# Editing a minibinder against a DUF4351 domain-containing protein

The target was a DUF4351 domain-containing protein from a Gemmatimonadota bacterium.

Target sequence: MWERVSEIRDQVHRDGVRKGREQGLEQGRAQGRRAEGRALVGRLATRKFGAETAEQLSRVLEDIADPERLAEVADAIIDCDSDAELFARVEG

Starting binder: MEEEEEEETEEERRERKRRQRKVFEEVIKLFSRKTRKKLEEYIDVADKDNPDSWGIVALVILRRAERELSKEEREEILRKFKKLEE

Modelled complex:
Amino acid sequence: MWERVSEIRDQVHRDGVRKGREQGLEQGRAQGRRAEGRALVGRLATRKFGAETAEQLSRVLEDIADPERLAEVADAIIDCDSDAELFARVEG
Amino acid sequence: MEEEEEEETEEERRERKRRQRKVFEEVIKLFSRKTRKKLEEYIDVADKDNPDSWGIVALVILRRAERELSKEEREEILRKFKKLEE
């Protein structure tokens, strides 16, 4: 993984390190980025496969907070030609 | 050590989104036409979201760059993405 990915990981790590920092603000920004990532993936799935498929994907994504995993899901949405193929890659 | 995060006006937020989209459009030109068209659809969806969602878009682009582009092209993408972070 490239330096940019490492920088993102370092941000998340630092957000959890010290309670003497402004933890609420840092944690809120990290959490906001994860929630927006799931929303973006959901909108992409809606556009390509429709709302029903996106809703199913949303339930799968509730357990996924890792931005690299969310990017993997977005990548799969871009490449897959059917929702069956999509879920096989996401859940498998 | 307190870093004060400035609040953006809606005008500044819209300008940031336009700048982000321009950078994404520049970096995806490095890919084949097939991959570029796929990524353009992703960018279109992201353009309607909060600017902070661009991090996931950038990761998707970087994942594909690792598979499809040269080291020099990947480094160019990273340089352009650093502009978005300041």

Every structure and binding outcome here was computed, with no experimental measurement behind it.

## D49→P + L59→M + A65→V + L78→F

Given these edits, the binder was predicted to bind worse, and it could not be placed reliably on the target. In the starting design, our first template, D49 formed a salt bridge with the target's R43 and L59 rested against the target's P67. Proline removed that charge and might have strained helix 2, though no edit was tested alone.

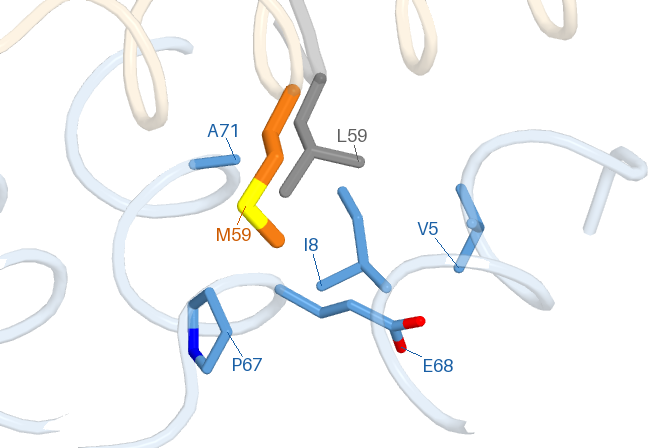
L59→M laid onto the template's pose near target P67, E68 and A71, with the old side chain gray, the new one orange and target residues blue. Each close-up shows one of several predicted models, with close polar atoms joined by dashes; some don't hold up in repeat predictions, and the text doesn't count them.

## E7→N + D52→Y

Next came E7→N + D52→Y, and the predicted call was little change in binding. In helix 3, D52 had only grazed the target's E36. Tyrosine reached target R33, G37 and P67 and hydrogen-bonded to the backbone of target A65, while loop position 7 stayed clear. The binder also moved, and its Y42 lost touch with target L40, perhaps offsetting the gain.

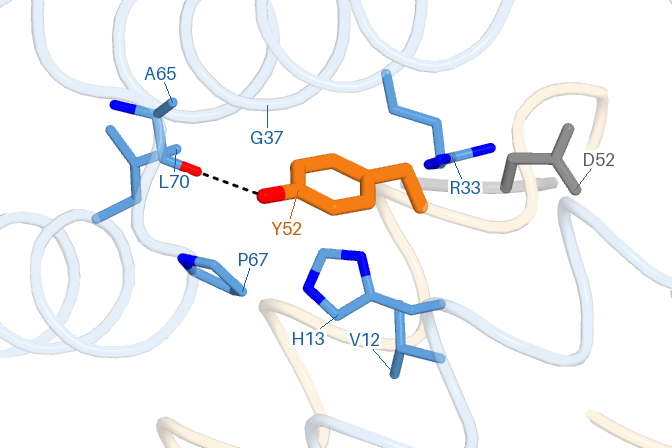
D52→Y among target R33, G37, A65 and P67.

## K48→E + D49→I

Under these helix 2 edits, predicted affinity held about steady. The salt bridge to target R43 passed from binder position 49 to the new E48, while isoleucine lay against target A39, L40 and R43. The extra nonpolar contact brought no clear benefit here.

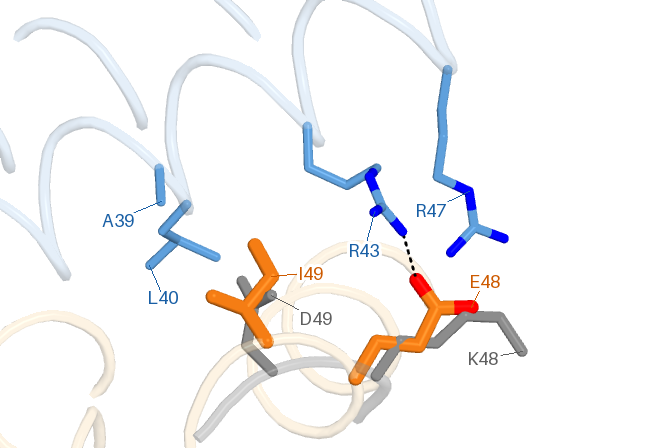
K48→E + D49→I beside target A39, L40, R43 and R47.

## V45→L + R64→P + R74→E + K82→F

The predicted effect, judged against the template, was a reduction in binding, with no dependable pose. The binder's V45 had nestled among target L40, R43, L44 and R47, and its R64 had paired with target D75 and D79. Leucine might have crowded the first site, and proline probably disrupted helix 3 at the second.

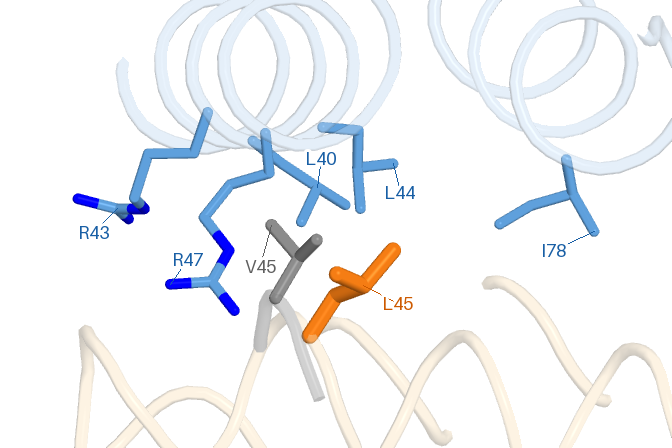
V45→L among target L40, R43, L44 and R47.

## V45→M + N50→R + A65→W + R74→M

With these edits, the binder was expected to bind worse, and its placement was uncertain. Binder position 45 again received a longer side chain, while loop residue N50, which had touched target E36, became arginine. An opposite charge near that glutamate did not save the variant, although the other edits could have masked a benefit.

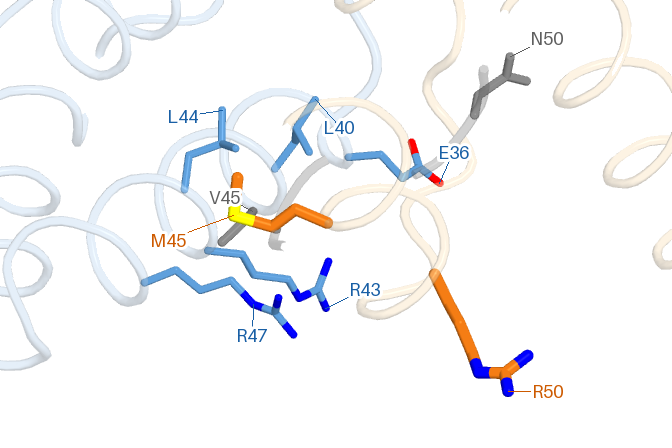
V45→M + N50→R near target E36, L40, R43 and L44.

## A46→G + K82→M

For this pair, the prediction was essentially unchanged binding. Removing the methyl group of the binder's A46 left only a faint contact with target L40, and helix 4 position 82 made no lasting contact either way. That methyl seemed dispensable.

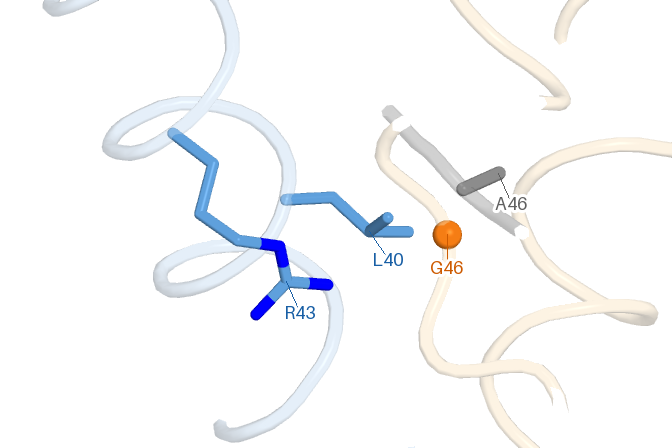
A46→G beside target L40 and R43.

## E2→Q + L78→N

Under E2→Q + L78→N, computed affinity stayed about level. Neither binder position, one near the N-terminus and one in helix 4, engaged the target consistently before or after, which fit the result despite some movement of the binder.

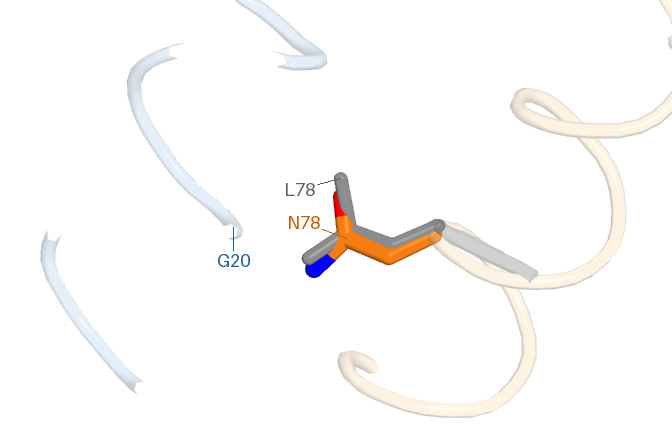
L78→N near target G20, with the old binder laid onto the new pose.

## E41→A + D44→W

The modelled effect on binding was neutral. In helix 2, D44 gave up its salt bridge with target R47, and tryptophan found no stable partner. Binder position 41 merely brushed R47 in both forms. The lost charge pair apparently contributed little.

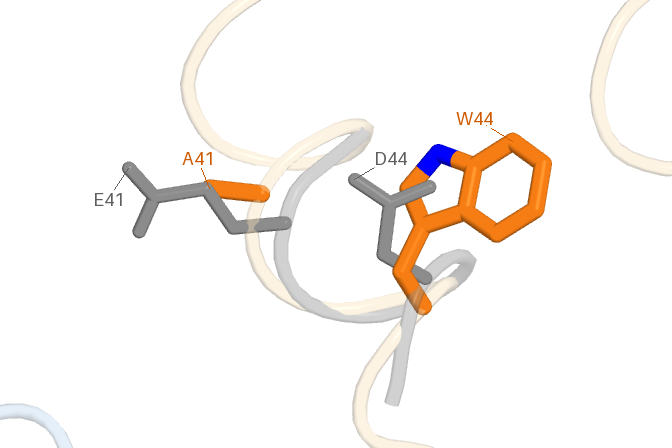
E41→A + D44→W, with the old binder laid onto the new pose and no target residue close enough to draw.

## D44→S + L62→I + L78→F + E85→D

Given these edits, the binder was likely to bind much as before. S44 replaced the salt bridge to target R47 with a hydrogen bond. In an altered pose, the binder also met the target's N-terminal helix: I62 touched I8, F78 touched R4 and I8, and D85 touched Q11. This wider footprint did not earn a place in the template.

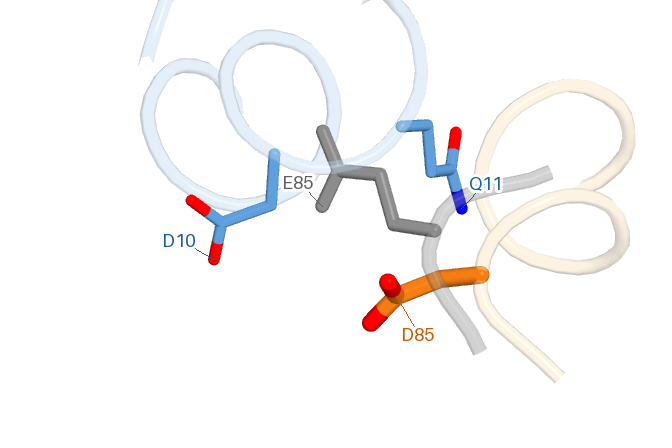
E85→D near target D10 and Q11, with the old binder laid onto the new pose.

## V45→L + N50→Q + L62→H + R67→F

The predicted call here was weaker binding, without a trustworthy model of the complex. Phenylalanine could not reproduce the salt bridge from the binder's R67 to target D75. This variant also shared leucine at position 45 with an earlier loss, raising suspicion about its fit without proving it.

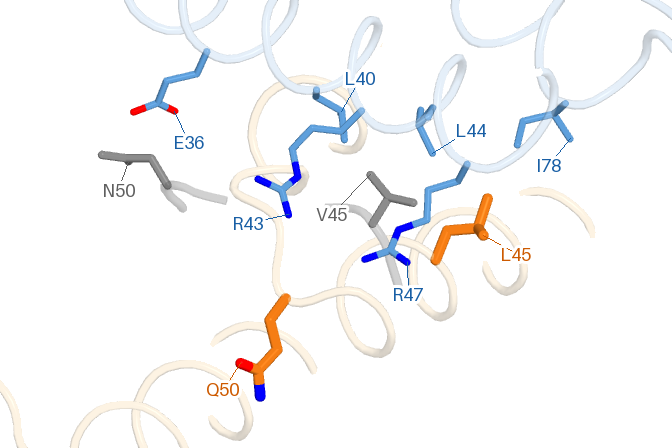
V45→L + N50→Q near target E36, L40, R43 and L44.

## E2→S + R64→L

Under this pair, predicted affinity went down and the binder found no reliable position. Its E2 had no regular target partner and had already tolerated glutamine, so R64→L was the likelier cause. Leucine put an uncharged, greasy side chain where arginine had complemented the target's acidic D75 and D79.

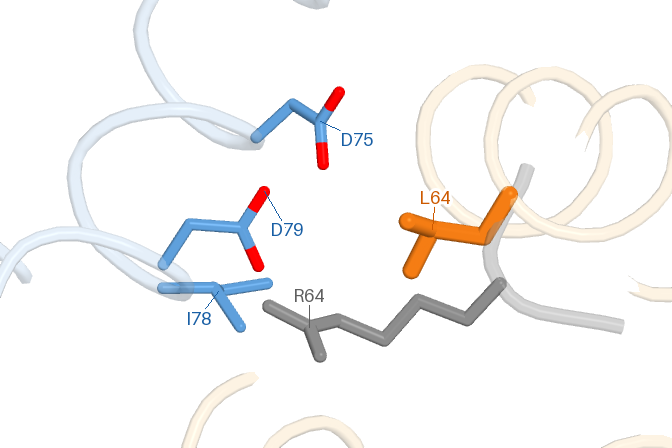
R64→L facing target D75, I78 and D79.

## E7→N + D52→Y + S53→A + V60→T

The predicted effect on binding was an improvement, and this variant became the template. Y52 again reached target R33, G37, P67 and the A65 backbone, while A53 lightly touched target L40. The binder's V60 had leaned on target A71. Threonine, similar in shape but carrying a hydroxyl, hydrogen-bonded to that residue's backbone and contacted target A74 and D75.

Since E7→N + D52→Y had been neutral, the gain appeared to need one or both added edits. It came despite the binder's K38 losing its salt bridge to target D79.

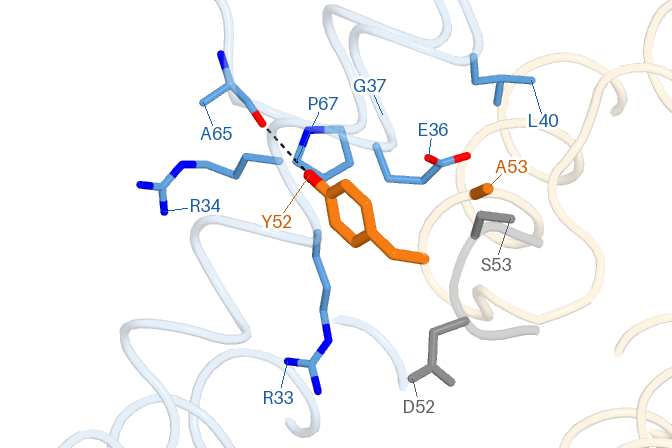
D52→Y + S53→A near target R33, E36, L40 and P67, with the old binder laid onto the new pose.

## L39→P + R64→F

With these edits, the binder was expected to bind far worse, and no convincing pose emerged. L39 had only skimmed target I78, but proline there could have kinked helix 2. Phenylalanine also removed R64's salt bridge to target D75. Either could have caused the drop.

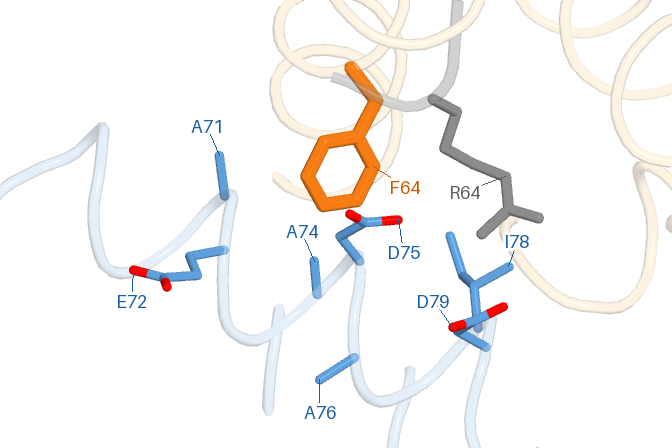
R64→F laid onto the template's pose near target D75, I78 and D79.

## Y42→V + N50→G

The prediction for this pair was far stronger binding, and both edits entered the template. In helix 2, Y42 had spread across target L40, L44, A74 and I78, whereas valine kept just L44 and I78. Glycine in the loop made a backbone hydrogen bond to target E36.

Smaller residues may have let the binder seat better. Its K38 regained target D79, D49 regained target R43 and V45 met target L40, although T60 lost its hydrogen bond. The edits' separate shares were unknown.

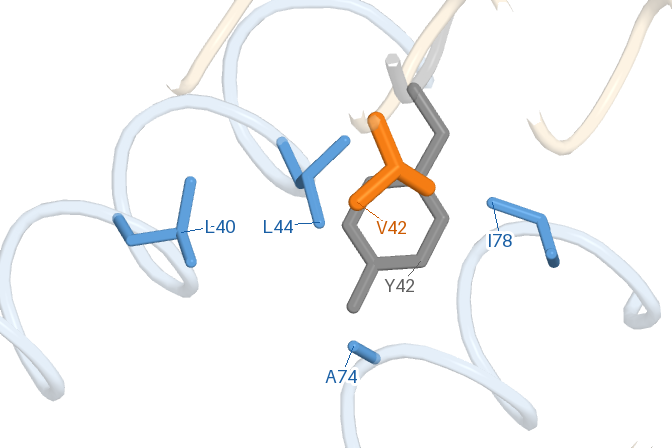
Y42→V among target L40, L44, A74 and I78.

## I56→L + K71→E

Under these edits, predicted affinity fell sharply. In helix 3, I56 had fitted among target G37, L40, P67, L70 and A71. Leucine lost P67, the binder moved, and hydrogen bonds from its V45, G50 and Y52 disappeared despite new contacts elsewhere. Binder position 71 stayed off the interface, so isoleucine's branching near the backbone plausibly mattered, though the charge reversal could not be excluded.

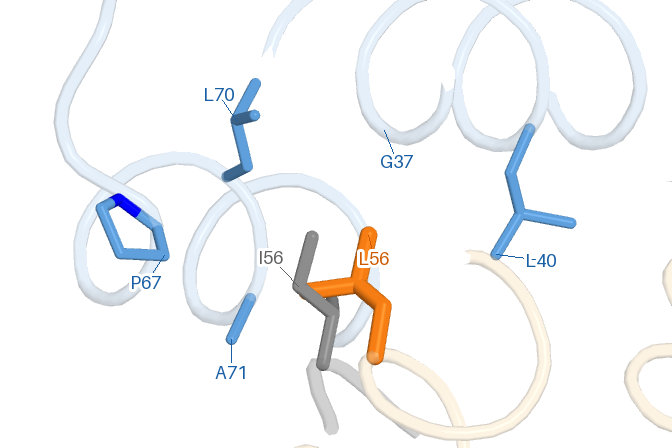
I56→L among target G37, L40, P67, L70 and A71.

## E41→K + A53→Q

Against the template, the computed effect was reduced binding. Lysine lost E41's contact with target R47, which might have repelled it. Q53 added hydrogen bonds to target E36 and R43, but the binder's G50 lost its own bond to E36. The larger side chain may have disturbed a close fit.

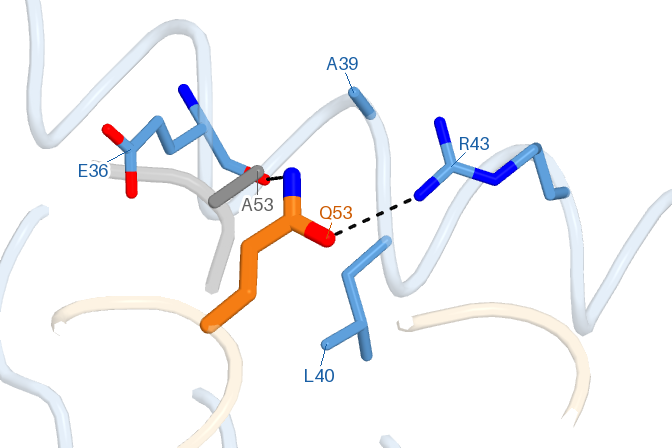
A53→Q beside target E36, A39, L40 and R43.

## V45→I + T60→V + R64→V + L78→K

Given these edits, the binder was predicted to bind about as well as the template. I45 kept valine's neighbors, target L40, R43, L44 and R47, but lost a backbone hydrogen bond. V60 returned to target A71, and K78 stayed clear.

V64 gave up the salt bridges to target D75 and D79, so those were not indispensable in this setting. Valine may have been easier to accommodate than leucine or phenylalanine, or other edits may have compensated. The template was kept.

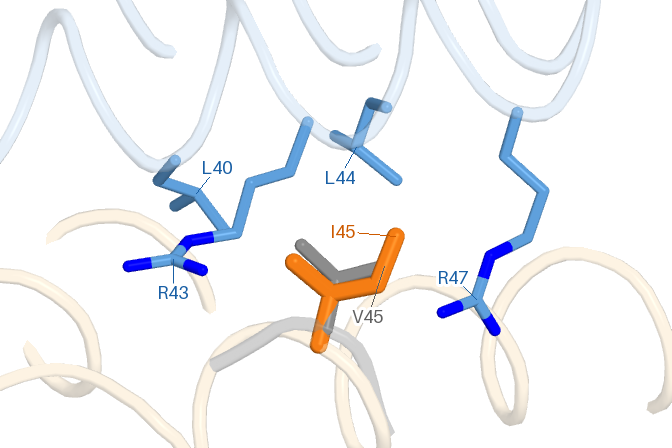
V45→I among target L40, R43, L44 and R47.

## E2→P + G50→P

The predicted call was much weaker binding. Binder position 2 remained away from the target, pointing suspicion at the loop. Proline, rigid and lacking an amide hydrogen, still touched target E36 but lost glycine's backbone bond. The binder's V45 and Y52 also lost their hydrogen bonds to target R43 and A65, respectively.

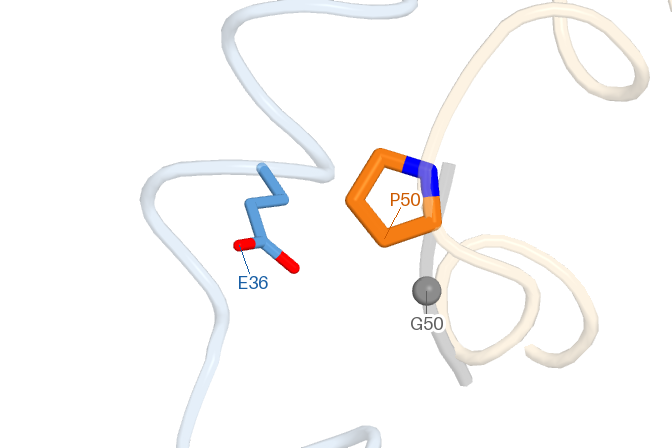
G50→P beside target E36, with the old binder laid onto the new pose.

## D49→I + Y52→F

Under this pair, predicted affinity went up, and both edits were kept. D49 had paired with target R43 but sat close to the like-charged target E36. Isoleucine removed that likely repulsion and lay against target E36, A39, L40 and R43.

F52 lost tyrosine's bond to target A65 but kept target R33 and P67, gained L70 and made a backbone hydrogen bond to E36, while G50's bond disappeared. D49→I had been in a neutral variant earlier, so any benefit from it probably depended on its surroundings.

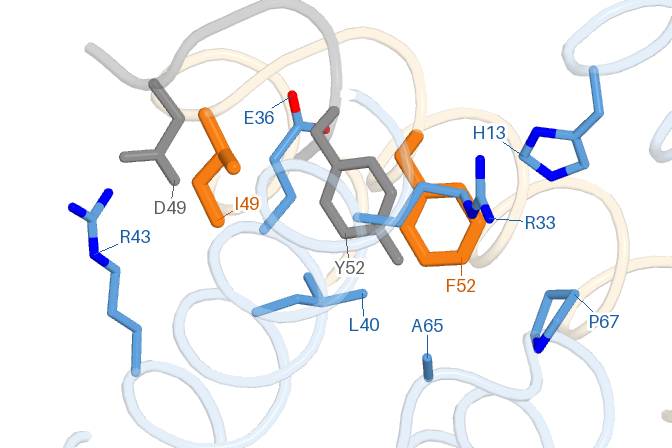
D49→I + Y52→F near target R33, E36, L40, R43 and P67.

## The resulting binder

That last variant was the best overall, with a confidently modelled interface and far better predicted binding than the start. It carried E7→N + Y42→V + D49→I + N50→G + D52→F + S53→A + V60→T.

Final binder: MEEEEENETEEERRERKRRQRKVFEEVIKLFSRKTRKKLEEVIDVADKIGPFAWGIVALTILRRAERELSKEEREEILRKFKKLEE

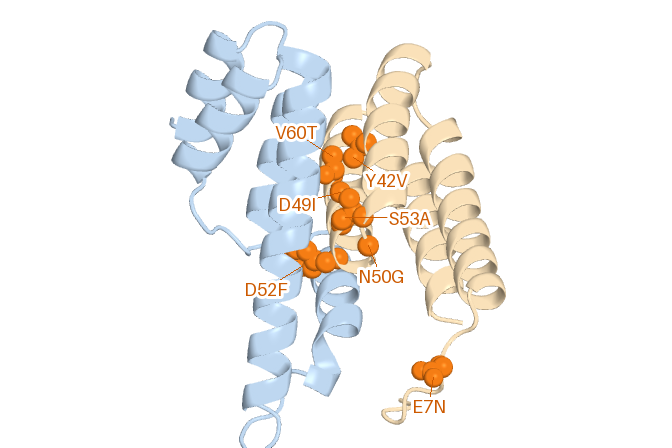
The final complex, with the target pale blue, the binder pale orange and side chains that differ from the start as orange spheres.

## What this target wants

The predictions favored compact, branched nonpolar residues at the heart of the interface: valine at binder position 42 against target L44 and I78, valine or isoleucine at 45 beside target L40 and L44, and isoleucine at 56 among target L40, P67, L70 and A71. Near target E36, they favored isoleucine at 49, glycine at 50, an aromatic ring at 52 and alanine at 53. Threonine or valine suited position 60.

Around that core, the binder's K38, R64 and R67 complemented target D75 and D79, and its E41 paired with target R47. Keeping these charges looked sensible, although variants lacking E41 or R64 sometimes held level. Extra contacts with the target's N-terminal helix brought no clear predicted gain.

The models argued against proline in the contacting helices or at binder position 50, leucine or methionine at 45, leucine at 56, and leucine or phenylalanine at 64. Lysine at 41 with glutamine at 53 also fared poorly. Because edits always arrived together, these preferences remained inferences, and they pointed to close fit mattering more than added contacts.